# Substitutions in a minibinder against a DUF2294 family protein

The starting design was a 66-residue, three-helix minibinder directed at a DUF2294 family protein from an Actinomycetes bacterium. Every structure and binding outcome described here was computed, not measured.

Target sequence: MASDSKSRDDMRMRICDAVVGAMRDATGRGPTGARCTIDRDVVYVYLQDGLSSAERTLVERGRGAAVLTLRRTYQDAARNDMTRAVTAITGREVRAFMSADHVDPDCSVEVFVLGDRLAADAD

Starting design: SQEEWRKRLKEKFRPVYKQAKKPQLTSEQIRELLEDLDEEPQTDSVKNLKMILEVALEQAEEYERQ

In silico complex, binder last:
Amino acid sequence: MASDSKSRDDMRMRICDAVVGAMRDATGRGPTGARCTIDRDVVYVYLQDGLSSAERTLVERGRGAAVLTLRRTYQDAARNDMTRAVTAITGREVRAFMSADHVDPDCSVEVFVLGDRLAADAD
Amino acid sequence: SQEEWRKRLKEKFRPVYKQAKKPQLTSEQIRELLEDLDEEPQTDSVKNLKMILEVALEQAEEYERQ
Repeated sequence: MASDSKSRDDMRMRICDAVVGAMRDATGRGPTGARCTIDRDVVYVYLQDGLSSAERTLVERGRGAAVLTLRRTYQDAARNDMTRAVTAITGREVRAFMSADHVDPDCSVEVFVLGDRLAADAD
Repeated sequence: SQEEWRKRLKEKFRPVYKQAKKPQLTSEQIRELLEDLDEEPQTDSVKNLKMILEVALEQAEEYERQ
């Protein structure tokens, strides 16, 4: 019971770290809040505080739509890194990737739909 | 370093625009963002975003010349 909960907590933490790292690599700044939920075959990571101060300034100037477009470009650039990390951590194929962004409040979500295990142990 | 990160950023964006694919922002839209940022204090955050936009501008202009 406790070891299963600790293993799940460790997996969720590793997924958060990987997603934050991929976004940092794509944009120069990663979000400061991240929370992962694993619900059977759906893994989602809720992210907070992902906008840089420069991006926030553009939002304040009425450029929110352009900032959202730019962030979708970042997520597309980070997609393969994120999906490979989720597969490495979970041992399962990522069949689908979806993301959404919001500027006020500043939050986003990265969603991974898992498929079959890549390898099965005979244990 | 910041310069190594900027180099990797340019490489990440270049495959997206290299094949004459339509950019998500037009060169006009990118220039408007750059003009807004020019009016702000030139902090590291502003400088970094300007670099991202300058790479995007080059690729948008190349697409538009085709």

The binder lay across a mostly helical site. Its first helix placed L9 on target A26 and F13 on target T73 and Y74, and the following loop set L25 against target A66 and T69. Around the second helix, L33 and L37 covered target L58, while E32, D36, E39 and E40 formed salt bridges with target R61 or R63. The third helix contributed hydrogen bonds through S45 and nonpolar packing through L49, I52 and L53.

Each design was built from the current lead, initially this one, and compared with it.

## Design 1: W5K/D36E/L37M/E40I

W5 had touched target D25, T27 and G28, and L37 had met target L58. D36 had paired with target R61 and R63, and E40 with R61. The combination was expected to reduce affinity and was set aside. E36 and M37 kept their partners, but K5 made no steady contact and I40 only packed on target T57 and R61. Removing a negative charge beside arginine may have contributed.

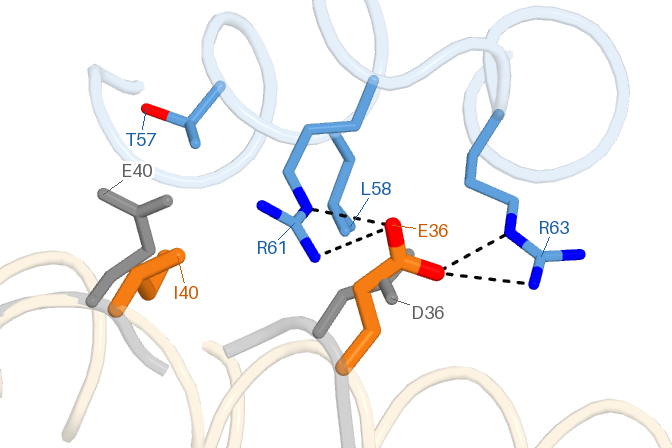
D36E and E40I near target T57, L58, R61 and R63, with old side chains gray, new ones orange and target residues blue. Each close-up shows one of several predicted models, with close polar atoms joined by dashes; the text counts only contacts that most of the models share.

## Design 2: L33V/D36T/E40S/L53A

L33 had rested on target L58, R63 and A66, and L53 on target L70, while D36 and E40 engaged the arginines. This set was predicted to be severely damaging, and no reliable binding arrangement emerged. Shrinking two leucines while removing two acids plausibly weakened both packing and charge pairing.

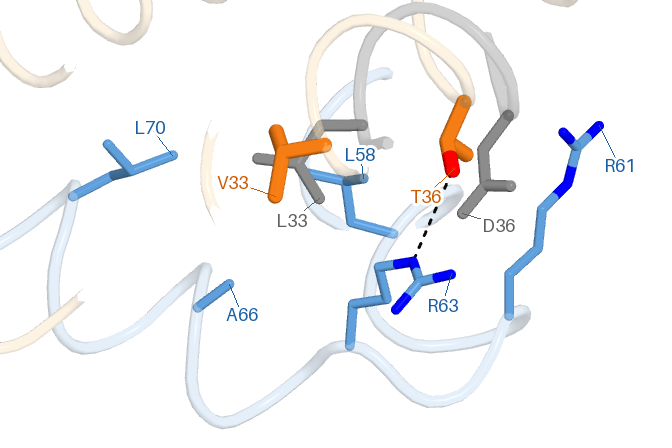
D36T and L33V with target L58, R61, R63, A66 and L70.

## Design 3: K12R/K22Y

K12 had formed a salt bridge with target D81, whereas K22 had no steady partner. The pair was expected to enhance affinity and became the current lead. R12 kept the bridge and added a hydrogen bond to the backbone of target D25. Y22 packed on target R72 and hydrogen-bonded to target D76. Tyrosine probably suited this spot because its ring can lie along arginine while its hydroxyl reaches an acid, though either substitution could have helped.

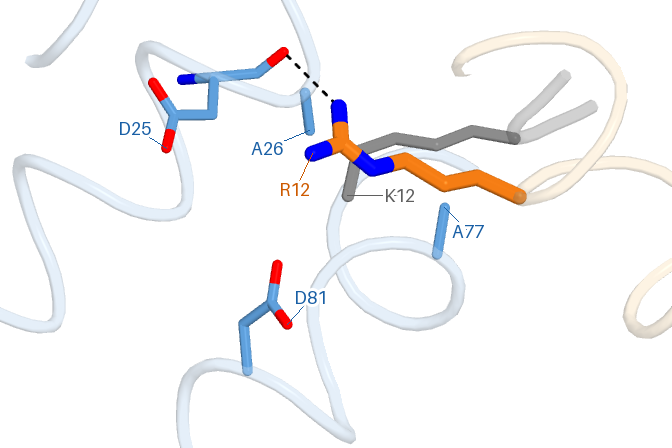
K12R beside target D25, A26, A77 and D81.

## Design 4: W5R/E11A/R12K

W5 and R12 had both hydrogen-bonded to the backbone of target D25, and E11 had no regular target contact. The substitutions were predicted to be tolerated, with essentially no change, so the current lead stayed. Neither R5 nor A11 engaged the target steadily, and K12 retained only the bridge to target D81. The bonds to D25 therefore appeared dispensable.

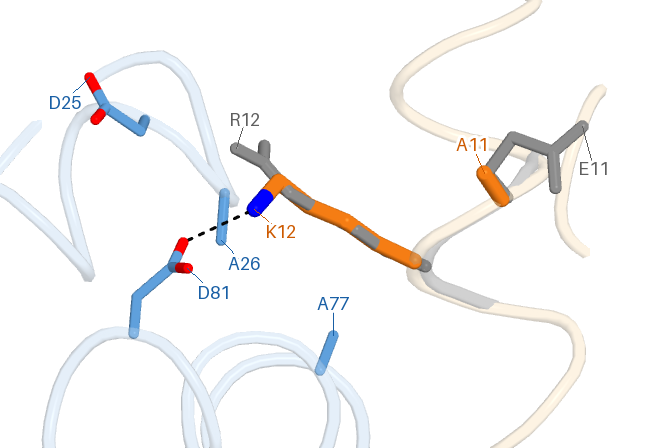
R12K and E11A with target D25, A26, A77 and D81.

## Design 5: Y22E/L49N

Y22 had contacted target R72 and D76, and L49 had packed on target A54 and E55. Replacing both was expected to reduce affinity. E22 formed a salt bridge with target R72, and N49 hydrogen-bonded to target S52 while still touching A54. These new polar interactions apparently did not repay the loss of aromatic and aliphatic packing.

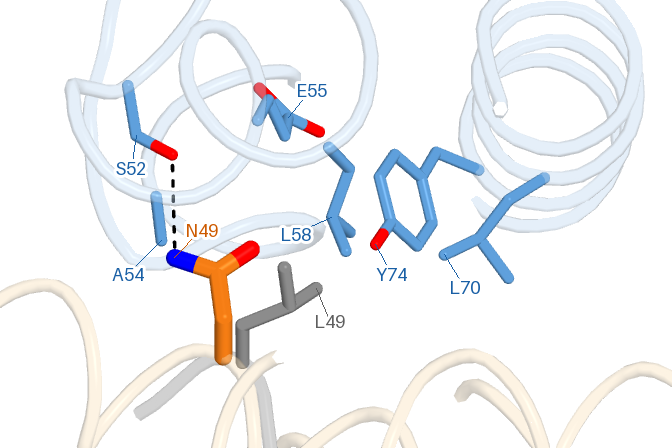
L49N among target S52, A54, E55, L58, L70 and Y74.

## Design 6: W5R/R12K/M51F/Y63Q

W5 had touched target D25 and T27, and R12 target D25 and D81. M51 and Y63 had no steady target partners. Predicted to be advantageous, this design became the current lead with all four substitutions.

R5 only grazed target T27 and G28, K12 held target D81, and F51 and Q63 stayed out of the interface. Elsewhere, V16 gained packing on target T73 and Y22 bonded to the backbone of target R72, although K21 approached the like-charged target R79. Since design 4 shared W5R/R12K without benefit, M51F or Y63Q may have helped indirectly, but the contacts did not show how.

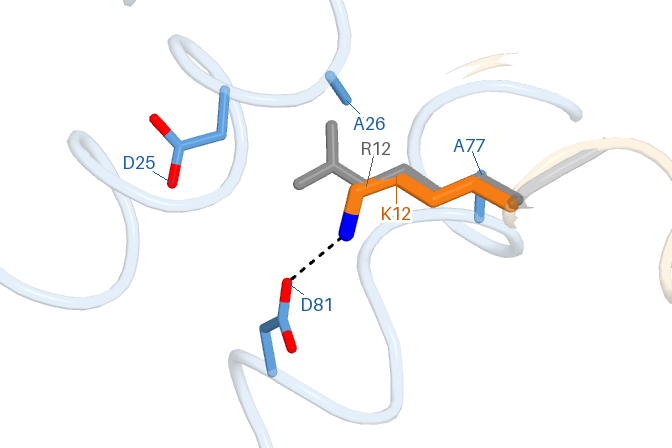
R12K alongside target D25, A26, A77 and D81.

## Design 7: L25H/L33V

L25 had packed on target A66 and T69, and L33 on target L58, R63 and A66. A large reduction in affinity was expected. H25 kept its neighbours, reached target L70 and bonded to the backbone of A66, but V33 touched only L58. F13 and V16 also lost packing, on target Y74 and T73 respectively. A polar ring and a shorter side chain may have fitted this largely nonpolar patch poorly.

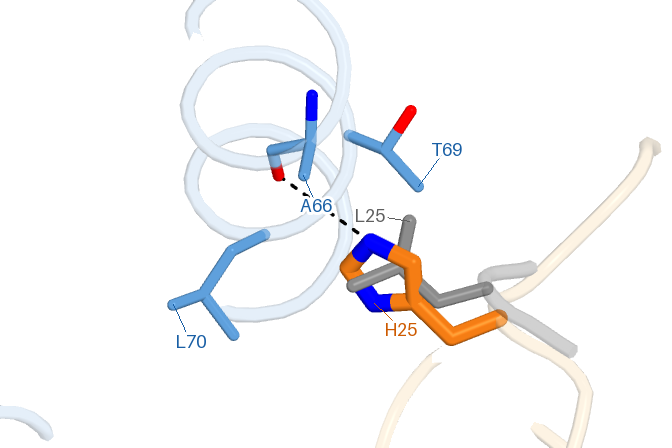
L25H against target A66, T69 and L70.

## Design 8: K12H/F13T/S45H/L49V

K12 had paired with target D81, and F13 had covered target T73, Y74 and A77. S45 had hydrogen-bonded to target S53 and A54, and L49 had packed on target A54, E55 and L58. Together, the substitutions were predicted to be highly damaging. The complex could not be modelled with confidence, perhaps because attachments on the first and third helices were disturbed at once.

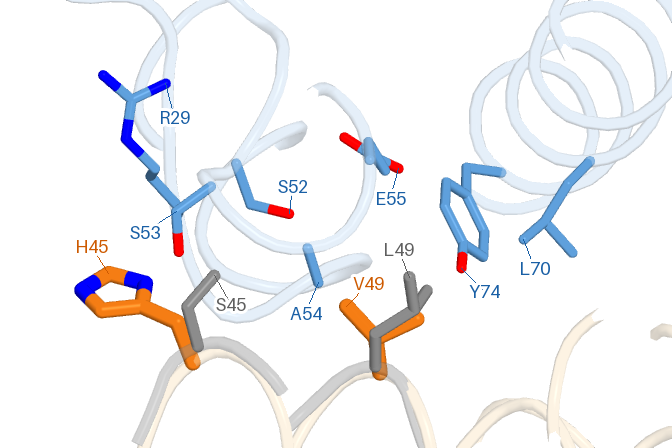
S45H and L49V near target S52, S53, A54, E55 and Y74.

## Design 9: Y17R/L25F/E32D/I52A

Y17 had brushed target T73, L25 had met target A66 and T69, E32 had paired with target R63, and I52 had packed on target T27 and Y74. Affinity was expected to fall sharply. F25 added target L70, but R17 and A52 lacked steady contacts and D32 scarcely reached R63. K12 lost its salt bridge and F13 part of its packing. The shorter residues at 32 and 52 probably fell short, and F25 may have shifted the fit.

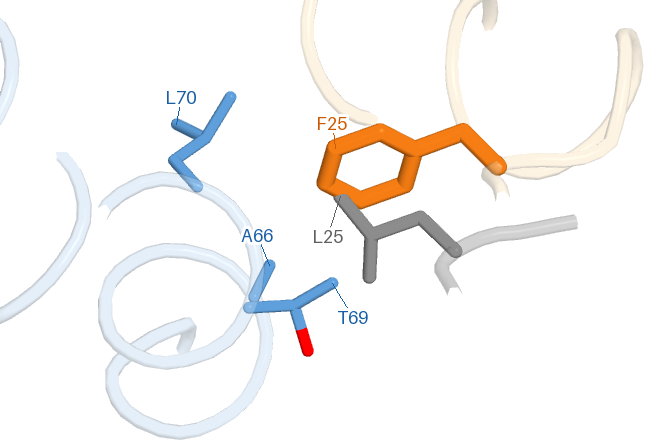
L25F with target A66, T69 and L70.

## Design 10: V16Q/E39Q/I52F

V16 had packed on target T73, D76 and A77, E39 had paired with target R61, and I52 had touched target T27 and Y74. The design was predicted to be damaging. Q16 hydrogen-bonded to target D76 but left T73 and A77, Q39 exchanged the salt bridge for a hydrogen bond, and F52 kept the same partners. Lost packing or lost charge could account for the result.

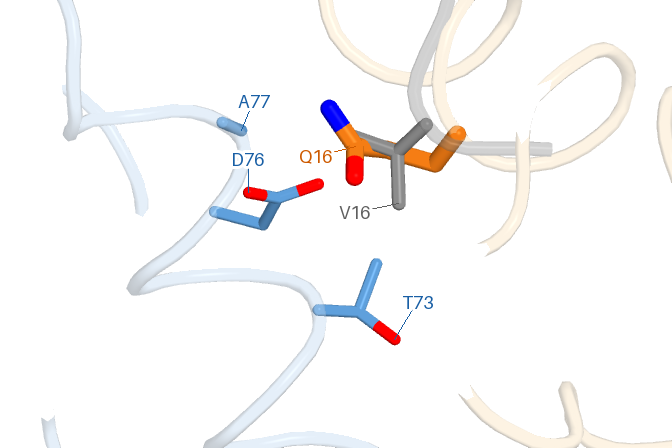
V16Q beside target T73, D76 and A77.

## Design 11: R5H/L25F

R5 had only skimmed target T27 and G28, while L25 sat on target A66 and T69. This pair was expected to reduce affinity greatly. H5 had no steady partner. F25 again reached target L70, but F13 lost target T73 and Y74, and V16 lost T73. Because F13 had also lost Y74 in designs 7 and 9, a ring at position 25 may have displaced the first helix.

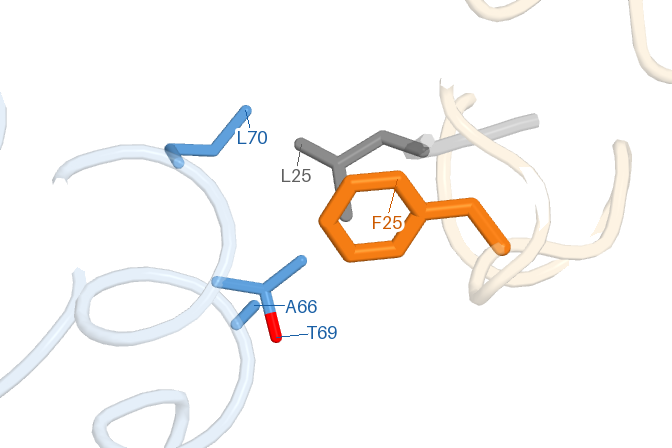
L25F near target A66, T69 and L70, with the old binder superimposed on the new pose.

## Design 12: R31K/L53I/Q59V

Of these binder residues, only L53 had a steady contact, with target L70. The set was expected to enhance affinity and was carried forward as the current lead. I53 still packed on L70, which L25 now reached too, while K31 and V59 stayed off the target. A closer nonpolar fit around L70 was plausible, though indirect effects of the other substitutions could not be excluded.

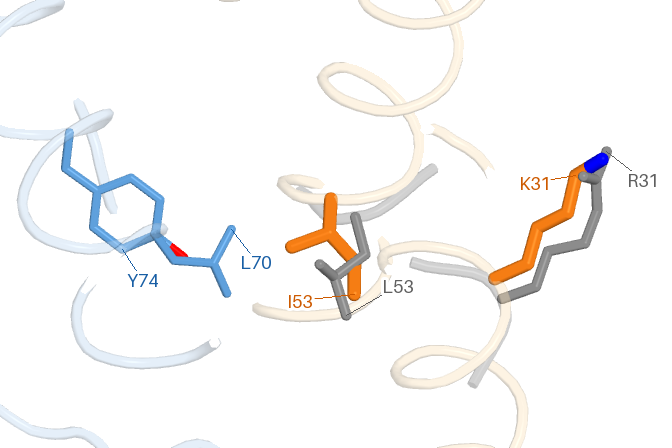
L53I and R31K with target L70 and Y74.

## Design 13: Y22W/L25A/L33I

Y22 had packed on target R72 and D76, L25 on target A66, T69 and L70, and L33 on target L58, R63 and A66. The combination was predicted to be very damaging. A25 lost steady contact, I33 no longer reached A66, and W22 moved onto T69 and L70. The tryptophan seemed to occupy space vacated by leucine, at the cost of leaving R72 and D76.

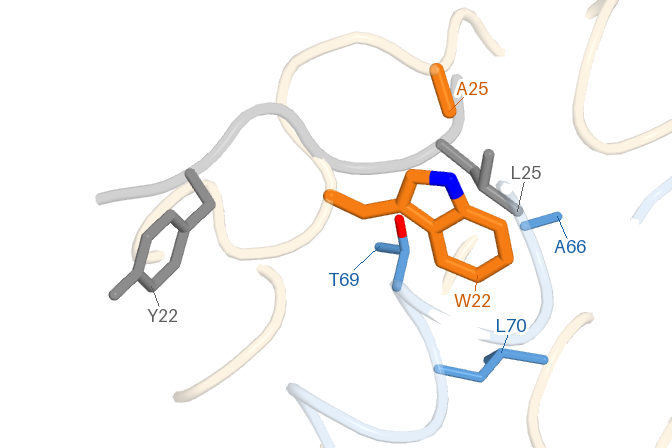
Y22W and L25A near target A66, T69 and L70, with the old binder overlaid on the new pose.

## Design 14: R5K/V16H/S45Q/I52L

R5 had lightly touched target T27 and G28, and V16 had packed on target T73, D76 and A77. S45 had bonded to target S53 and A54, and I52 had met target T27 and Y74. A steep drop in affinity was expected. K5 had no steady contact, H16 lost T73, Q45 lost the bond to A54, and L52 kept its partners. Larger residues at 16 and 45 may have fitted poorly, but these modest contact changes did not fully explain the drop.

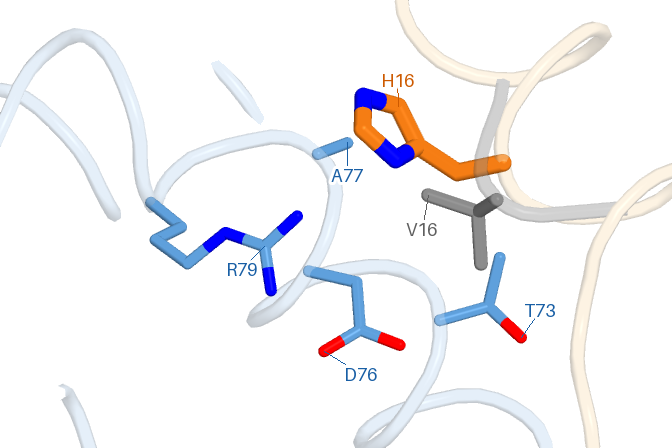
V16H among target T73, D76, A77 and R79.

## Design 15: L9F/E32Q/L37K

L9 had packed on target A26, E32 had paired with target R63, and L37 had covered target L58. The substitutions were predicted to be strongly damaging, leaving no trustworthy model of the complex. Removing an acid and adding lysine near the target arginines probably worsened the charge match, and F9 may have been too bulky.

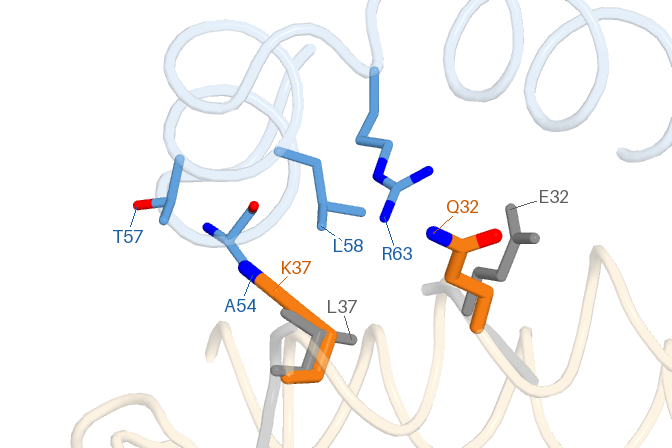
L37K and E32Q near target A54, T57, L58 and R63, with the variant superimposed on the earlier design's pose.

## Design 16: R5W/Y22N/E39K/I53L

R5 had grazed target T27 and G28, Y22 had packed on target R72 and D76, E39 had paired with target R61, and I53 had touched target L70. This design was expected to reduce affinity and was not kept. W5 packed on T27 and G28 and L53 retained L70, but N22 lost D76 and K39 put a positive charge beside R61. Repulsion and the missing ring were likely contributors.

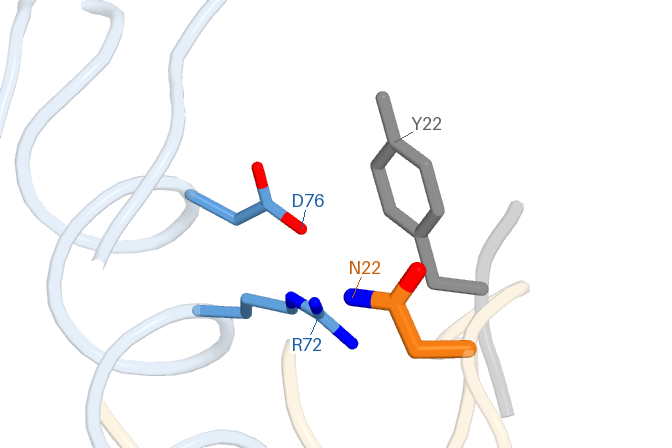
Y22N beside target R72 and D76.

## What this target wants from a binder

Design 12 was the best overall. It carried W5R/K22Y/R31K/M51F/L53I/Q59V/Y63Q, had a confidently modelled interface, and was expected to have much higher affinity than the start.

Final design: SQEERRKRLKEKFRPVYKQAKYPQLTSEQIKELLEDLDEEPQTDSVKNLKFIIEVALEVAEEQERQ

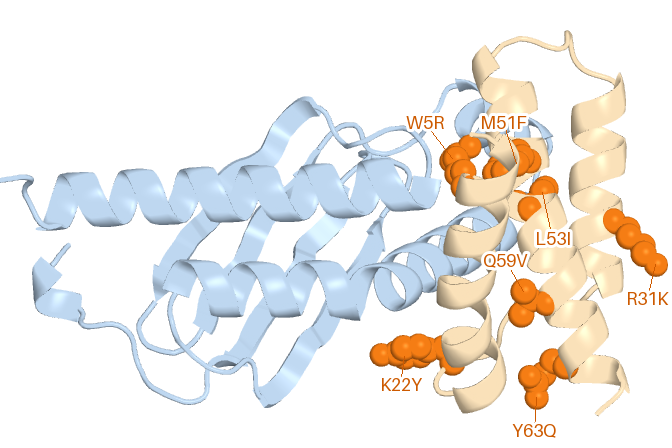
The final complex, with the target pale blue, the binder pale orange and side chains that differ from the start as orange spheres.

Because substitutions were always combined, preferences at single positions remain inferences. The predictions favored nonpolar side chains of well-matched size: leucine at binder positions 25, 33 and 37 over target L58, A66 and L70, with L9 on target A26 and L49 on target A54. They also favored F13 and V16 around target T73 and A77, I52 against target T27 and Y74, and isoleucine or leucine at 53 against L70.

Around this packing, the predictions favored acids at binder positions 32, 36, 39 and 40 facing target R61 and R63, and lysine or arginine at 12 facing target D81. Tyrosine at 22 suited target R72 and D76, and a small serine at 45 suited target S53 and A54. Binder position 5 appeared to need no firm contact.

The predictions disfavored rings or alanine at binder position 25, shortened nonpolar side chains, and lost acids or added lysines near target R61 and R63. Designs that traded nonpolar packing for a new hydrogen bond or salt bridge were also expected to bind less well.